Tuning a nanobody against an EthD domain protein

The target was an EthD domain-containing protein from the fungal order Mycosphaerellales. Its binding site spanned helices and strands, with hydrophobic side chains bordered by charged ones.

Target sequence: MPPPTYTLTILYPAGTTFNMPYYLSTHMPLAEKHWKPYGAQSWKVVQLPHDAPYCVQATVKWGSREEFLKALAGPEVEEIKGDVKNFSDREPIMLVGEVVGSSS

Starting nanobody: QVQLQESGGGLVQAGGSLRLSCAASGSSIIFFDFDWDRQAPGKQRELVATISVNGSTNYADSVKGRFTISRDNAKNTVYLQMNSLKPEDTAVYYCNARNKLMSRKETDYWGQGTQVTVSS

Backbone model:
């Protein structure tokens, strides 16, 4: 039985000065390049409504919790997190969890 | 904002055992690497053990085979099991946490320490 997939959710607070073009054209491809060998599968970015408590939501799907933790332990994460200053003036909130159901 | 609280220190005879705990609050430890450091009076602080977010561990040569670092993400706590204690292990033991995903200024947190005294 394969392990459950694992989701990383990233939320940037309302009021963040956020460079969406840079995020989509540079940051997310950078993260994908480094994390795909560890088992990152796909990502999505949602522009949230102006009156929401967060302005940007990103999700990254991983093949498993163990794959995510290996990626986080790897040296590549330093470049990814070091890039945040180039598109956001605030740190995001991070959430992780196993997928316990989906429609596919 | 992460706060770390060490406990489990005390006075123990040489050859004995202690288990130190580092309880974290303010964030889940799943994103953090942890160290235990120690500092004896008049000595420099030294690294004792490390545990990464994926559970990989490393130990100082002076404690290898005697000490075990572990983490329990569900209890938000990191442990140091110290066996076969020697008088040379007498020190204040500090827990350190480093956030692996955040790039902001406060990515390195320290507890206040717990005293371990090993009598001969």
């Amino acid at each position: 039985m394969p392990p459950p997939t694992y989701t990383l959710t990233i939320l940037y607070p309302a009021g963040t000065t956020f460079n969406m073009p840079y995020y989509l054209s540079t940051h997310m491809p950078l993260a994908e390049k480094h994390w795909k060998p560890y088992g990152a599968q796909s990502w999505k970015v949602v522009q949230l409504p102006h009156d929401a408590p967060y302005c940007v939501q990103a999700t990254v799907k991983w093949g498993s919790r163990e794959e995510f933790l290996k990626a986080l332990a790897g040296p590549e994460v330093e470049e990814i997190k070091g890039d945040v200053k180039n598109f956001s003036d605030r740190e995001p909130i991070m959430l992780v969890g196993e997928v316990v159901g989906s429609s596919s | 904002q992460v706060q770390l609280q060490e406990s489990g220190g005390g006075l123990v005879q040489a050859g004995g055992s202690l288990r130190l705990s580092c309880a974290a609050s303010g964030s889940s430890i799943i994103f953090f690497d942890f160290d235990w450091d120690r500092q004896a009076p008049g000595k420099q602080r030294e690294l004792v053990a490390t545990i990464s977010v994926n559970g990989s561990t490393n130990y100082a040569d002076s404690v290898k085979g005697r000490f075990t670092i572990s983490r329990d993400n569900a209890k938000n706590t990191v442990y140091l099991q110290m066996n076969s204690l020697k008088p040379e292990d007498t020190a204040v033991y500090y827990c350190n946490a480093r956030n692996k995903l955040m790039s902001r200024k406060e990515t390195d947190y320290w507890g206040q320490g717990t005293q371990v005294t090993v009598s001969s």

All structures and binding outcomes here were computed, with no experimental measurements behind them. Numbering is sequential along each chain, not an antibody scheme.

Initially, the nanobody's CDR1 loop rested on target F68, L69, M94 and V96, and CDR2 on target L69, L72 and A73. CDR3 reached from target W35 and L72 to E78, K81 and E91. Each variant was made from the best design so far, called the parent, and all mutations were in the binder.

1. Following S103R, predicted binding to the target was reduced. Binder S103 had lain against target K81 and hydrogen-bonded to its backbone. The variant could not be placed reliably, perhaps because a long, positive arginine made a poor neighbour for that lysine. The starting design remained the parent.

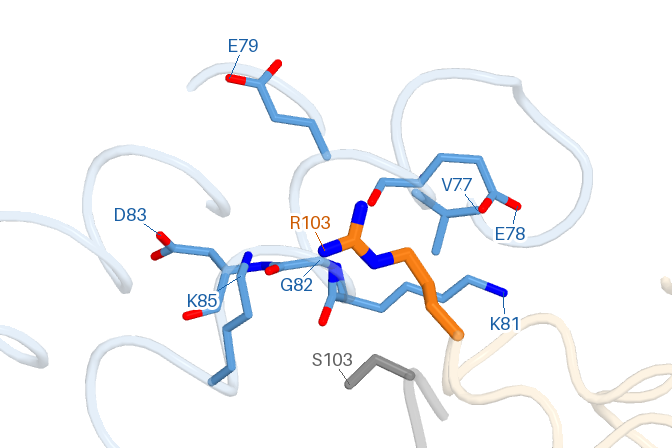
S103R overlaid on the parent's pose near target E78, K81 and K85, with the old side chain gray, the new one orange and target residues blue. Throughout, dashed lines are the polar contacts of just the one model drawn; the text follows the consensus of the predictions, so the two can differ.

2. By the model's reckoning, V53T+N54S+K100V was a far weaker binder than the parent, with no dependable pose. Binder V53 and N54 had covered target L69, L72 and A73, while binder K100 touched target L72 and formed a salt bridge with E78. Making position 53 polar or shortening the lysine could each have hurt.

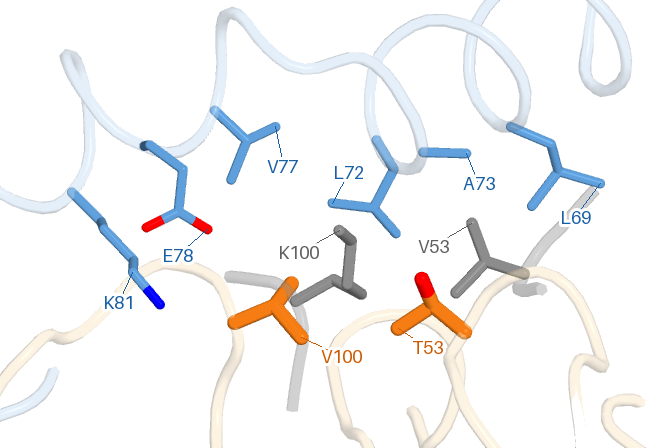
K100V and V53T beside target L72, A73 and E78.

3. Bearing I30W+F31W, the nanobody was predicted to bind less strongly. Binder I30 had packed against target L69 and V96, and binder F31 against target F68, M94 and V96. Two adjacent tryptophans may have been too bulky for this patch, though their placement was uncertain.

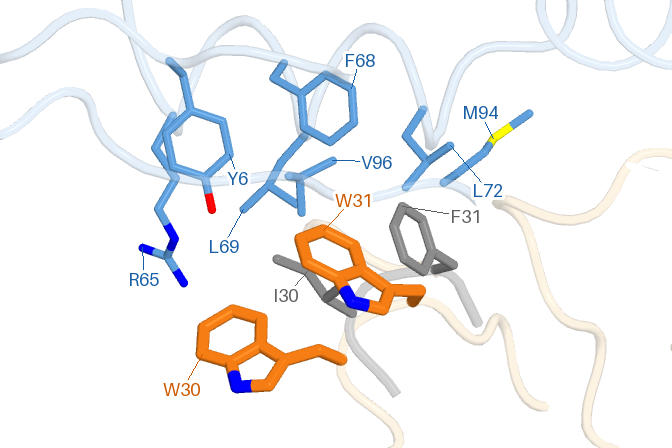
I30W and F31W among target F68, L69, M94 and V96.

4. With V53I+N99K+R104K, modelled binding came out far weaker than for the parent. Binder V53 had touched target L72 and A73, binder N99 had made a backbone hydrogen bond to target K81, and binder R104 had leaned on target E91. A new lysine at 99 might have repelled target K81, but no trustworthy structure emerged to support that idea.

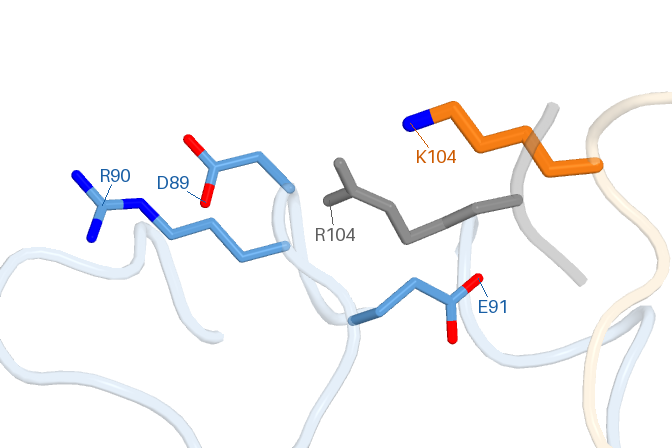
R104K overlaid on the parent's pose near target D89, R90 and E91.

5. Following S52A+L101F, computed binding was reduced, and the pose became uncertain. Binder S52 had no stable target contact, whereas binder L101 sat among target W35, L72 and M94. A rigid ring may have fitted there less well than leucine, although that mutation was never tried alone.

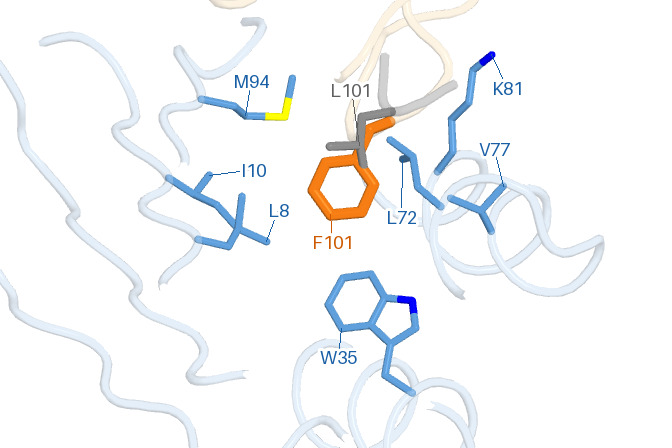
L101F among target L8, W35, L72 and M94.

6. The model rated S52H+V53T+N54Y a far weaker binder than the parent and found no convincing pose. Binder V53 and N54 had lain along the target helix at L69, L72 and A73. Adding two rings and a hydroxyl between them plausibly disrupted that close, hydrophobic fit.

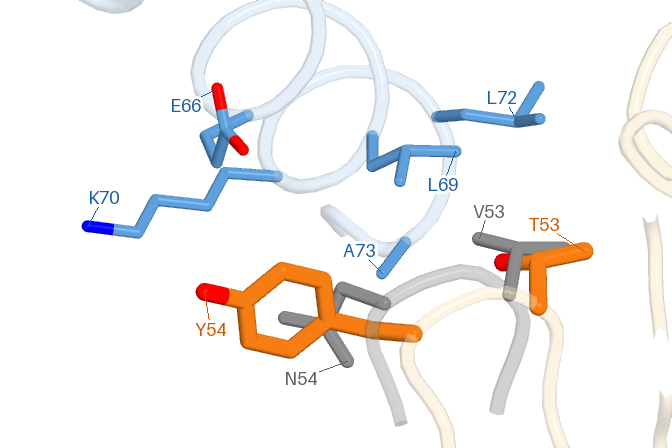
N54Y and V53T beside target L69, K70, L72 and A73.

7. Bearing K100P+M102F, the nanobody was expected to bind far less strongly. Binder K100 had engaged target L72 and E78, and binder M102 had rested on target E91 and P92. The new contacts could not be established, but proline restricts the backbone and may have distorted CDR3, with phenylalanine possibly adding crowding.

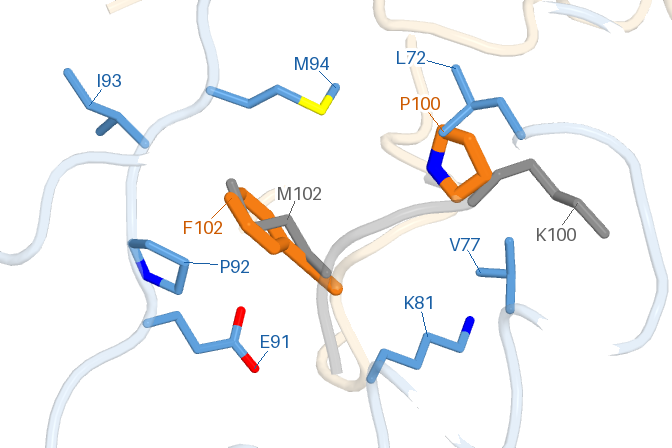
M102F and K100P near target L72, K81, E91 and P92.

8. With S52F, predicted binding came out weaker than for the parent. Binder S52 had no lasting target contact to lose, and the variant's pose was unreliable, so contacts did not explain the result. A large ring may have disturbed the shape of CDR2.

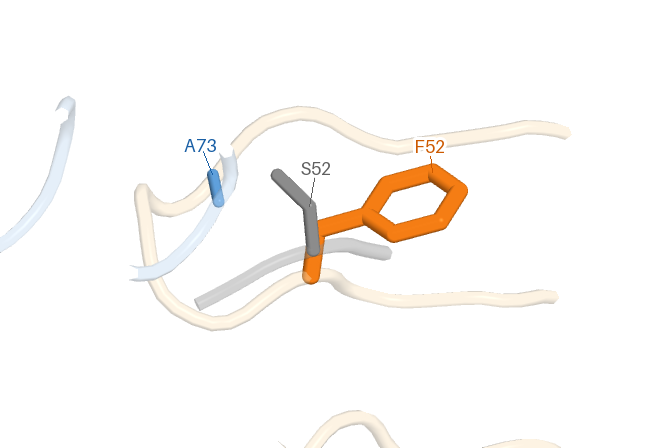
S52F beside target A73.

9. Following N54S, modelled binding was essentially unaltered, and the parent stayed. Binder residue 54 exchanged target L69 and A73 for K70, while binder F31 traded target M94 for L72. Binder I30 lost target V96, and binder N99 its hydrogen bond to target K81. The asparagine appeared dispensable, suggesting that the decline in variant 2 involved its other mutations.

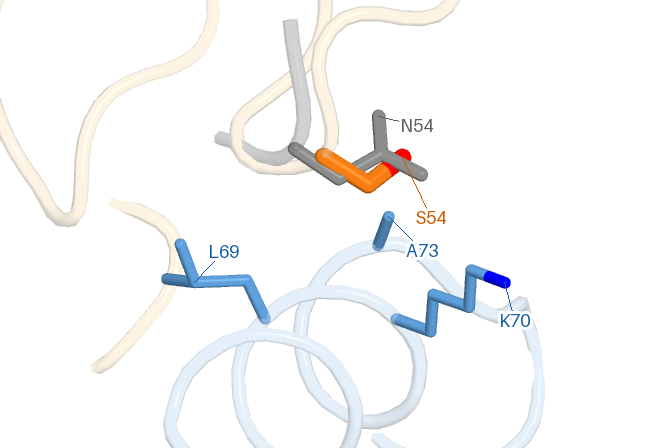
N54S near target L69, K70 and A73.

10. By the model's reckoning, R104I was about as good a binder as the parent, and it was not kept. Where arginine had touched target E91, isoleucine also reached target V84 and R90 and made a backbone hydrogen bond to E91. Binder L101 gained target L8, while binder M102 lost target E91. A positive charge at 104 thus seemed unnecessary, and the added contacts brought no clear benefit.

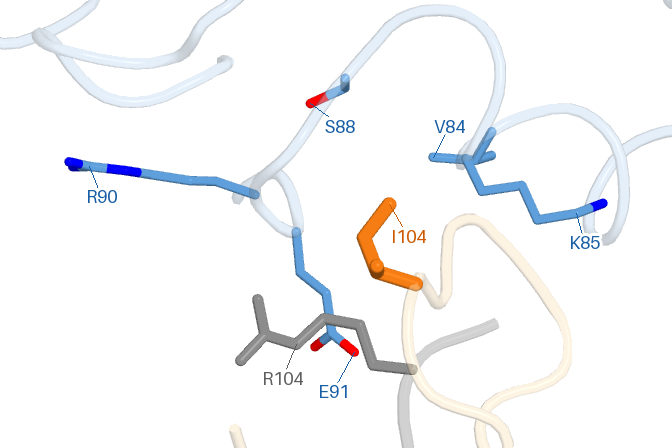
R104I among target V84, R90 and E91.

11. Carrying N54Y+K100W, the nanobody was predicted to bind far less strongly and had no well-defined pose. Large aromatics replaced binder N54, which had touched target L69 and A73, and binder K100. Lysine's slender chain had lain on target L72 while its charge met target E78, an arrangement that tryptophan probably could not imitate.

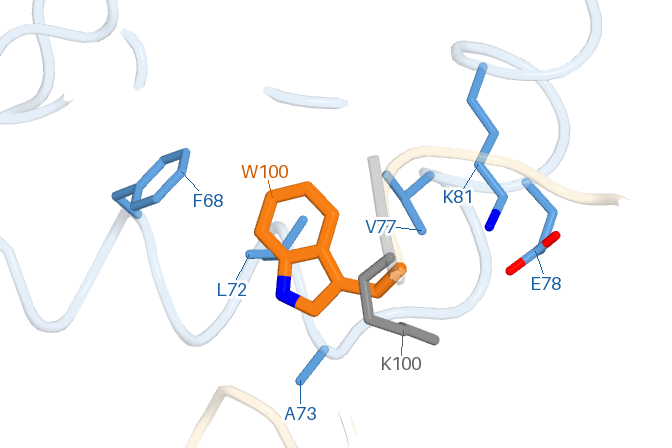
K100W overlaid on the parent's pose near target L72, E78 and K81.

12. With S103T+R104K, computed binding came out about equal to that of the parent, which was retained. Binder residue 103 left target K81 to hydrogen-bond with E91 and touch P92, and binder K104 still met target E91. Binder F31 swapped target M94 for L69, and binder L101 gained target F68, but binder I30 and N99 lost target V96 and K81, respectively. The gains and losses apparently cancelled.

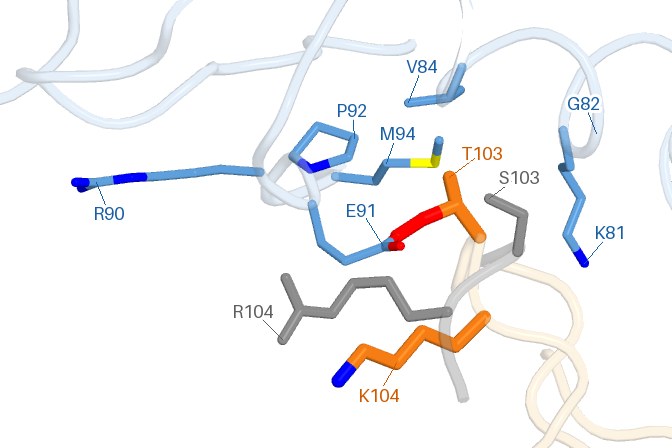
S103T and R104K near target K81, E91 and P92.

13. Following M102S+S103V, predicted binding was enhanced, and this variant became the parent. Binder M102 had rested on target E91 and P92; S102 instead made a backbone hydrogen bond to target K81, the former partner of binder S103 and N99. Binder V103 settled against target V84, P92 and M94, a hydrophobic surface suited to valine. Elsewhere, binder F31 traded target M94 for L69 and L72, and target V96 lost binder I30 but gained binder L101. The pair plausibly worked by improving packing while preserving a polar link to target K81.

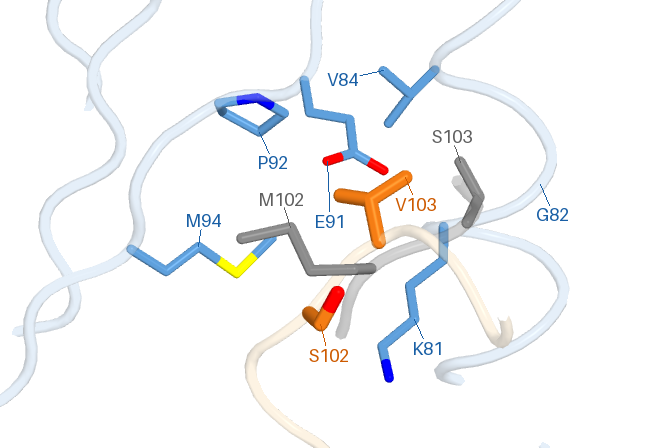
M102S and S103V among target K81, V84, P92 and M94.

14. The model judged I30Y+S52W+K100D a far weaker binder than the new parent and could not position it reliably. Binder I30 and S52 had only grazed target R65 and A73, respectively. Binder K100 had touched target L72, paired with E78 and made a backbone hydrogen bond to K81, despite that residue's like charge. Aspartate probably sacrificed packing and faced repulsion from target E78, while bulk at 52 had already fared poorly alone.

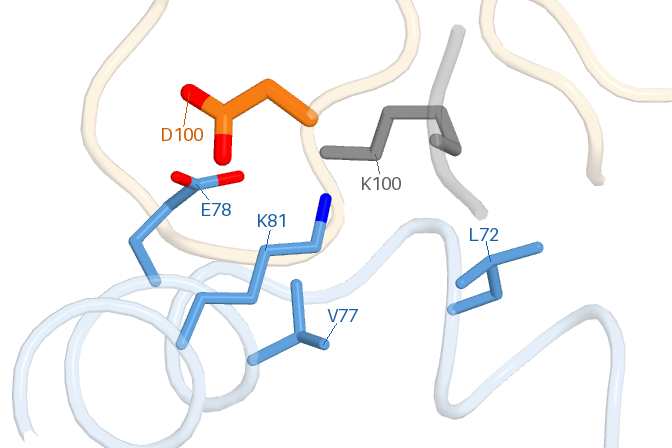
K100D overlaid on the parent's pose near target L72, E78 and K81.

15. Bearing F31L+E106D+D108R, the nanobody was predicted to bind more strongly, and all three mutations were carried forward. Binder L31 kept target F68 and V96 but gave up the phenylalanine's contacts with L69 and L72. Binder positions 106 and 108 had no persistent target contact before or after. Binder K100 also lost its salt bridge to target E78, and binder L101 lost target V96. These contacts did not explain the gain, and no single mutation could be credited.

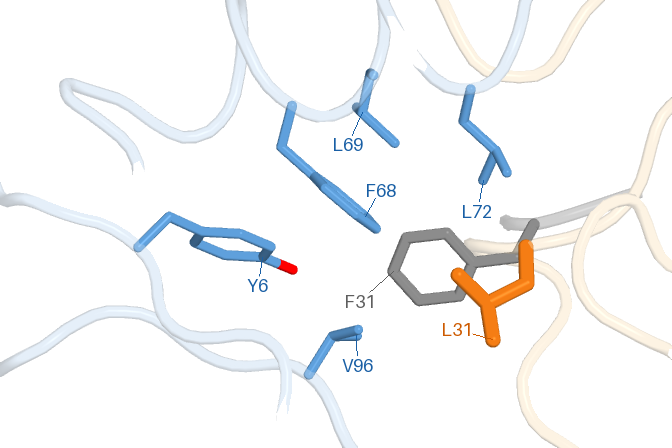
F31L among target F68, L69, L72 and V96.

16. With I30D, modelled binding came out stronger than for the parent, which this variant replaced. Binder I30 had by now only brushed target Y6, R65, L69 and V96. Aspartate hydrogen-bonded to target Y6, formed a salt bridge with R65, and packed against R65 and L69, so a carboxylate seemed the better match for this polar edge. Binder framework residue N73 also gained a hydrogen bond to target R65, and binder L31 reached target M94, while binder V53 and N54 let go of target L69.

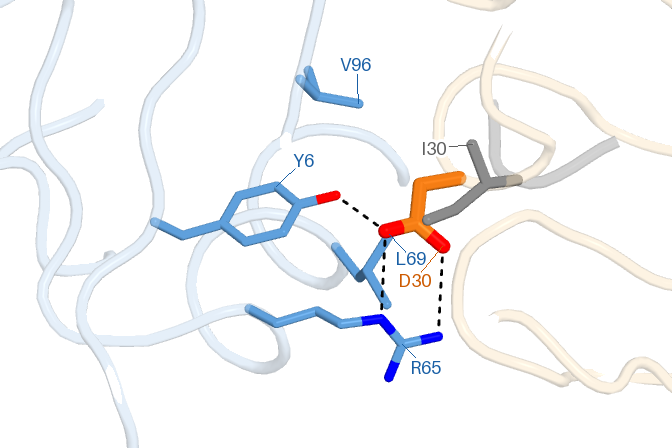
I30D beside target Y6, R65 and L69.

17. Following S28V+V103E, computed binding was reduced, and the parent stayed. Binder S28 had skimmed target Y6 and V96, and valine sat more firmly on V96. However, binder V103 had by this stage packed against target K81, V84 and E91, with a backbone hydrogen bond to E91; glutamate kept only K81. Binder N73 also lost its hydrogen bond to target R65. Placing an acid near hydrophobic V84 and acidic E91 on the target was a likely cost.

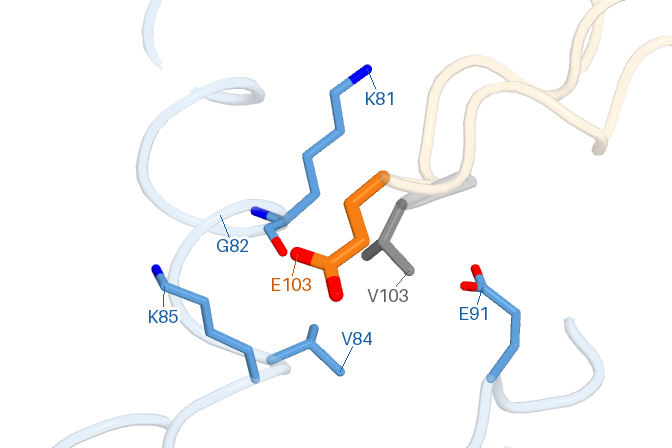
V103E near target K81, V84 and E91.

18. By the model's reckoning, D30Y was a weaker binder than the parent, and it was dropped. Tyrosine hydrogen-bonded to target Y6 and R65 and still touched R65 and L69, but could not form the salt bridge. Binder N73 lost its hydrogen bond to target R65, and binder L31 traded target F68 and M94 for L72. Renewed contacts from binder N54 to target L69 and binder K100 to target E78 did not compensate, suggesting that the negative charge at 30 mattered.

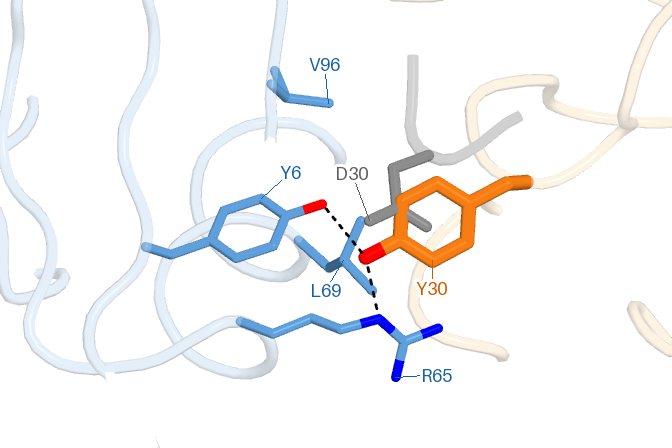
D30Y beside target Y6, R65 and L69.

The best design overall was variant 16, carrying I30D+F31L+M102S+S103V+E106D+D108R. It was predicted to bind far better than the starting nanobody, with a confidently modelled interface.

Final sequence: QVQLQESGGGLVQAGGSLRLSCAASGSSIDLFDFDWDRQAPGKQRELVATISVNGSTNYADSVKGRFTISRDNAKNTVYLQMNSLKPEDTAVYYCNARNKLSVRKDTRYWGQGTQVTVSS

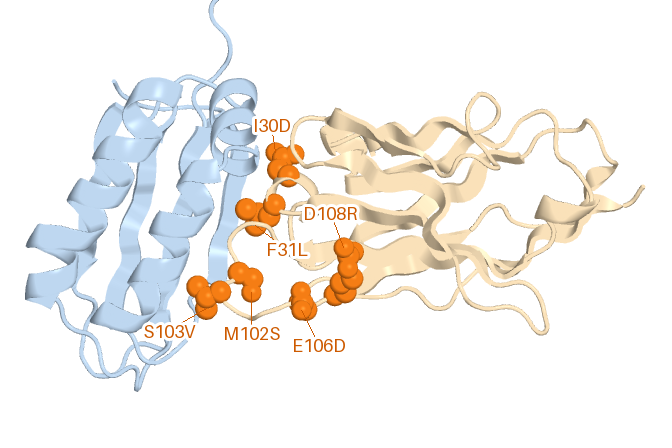
The whole final complex, with the target pale blue, the binder pale orange and side chains that differ from the start as orange spheres.

Against this target, the predictions favored moderately sized hydrophobic side chains flanked by well-placed polar groups. Binder L31 covered target F68, M94 and V96; binder V53 met target L72 and A73; and binder L101 sat among target L8, W35, L72 and M94. The clearest individual preference was for aspartate at binder position 30, facing target Y6 and R65, with binder N73 in support.

In CDR3, the predictions favored a small polar residue at 102 together with valine at 103, a pair that hydrogen-bonded to target K81 and E91 and covered V84. Binder K100 looked worth keeping, perhaps for its fit against target L72, since its salt bridge was dispensable. Every variant replacing it fared far worse, though each carried other mutations. There was more freedom at binder positions 54 and 104, which tolerated serine and isoleucine, respectively.

The predictions disfavored bulky side chains at binder position 52 and variants with either charge at 103. Every variant that introduced an aromatic ring also lost ground, so filling this hydrophobic site with larger side chains appeared less useful than matching its shape and the charges at its edge.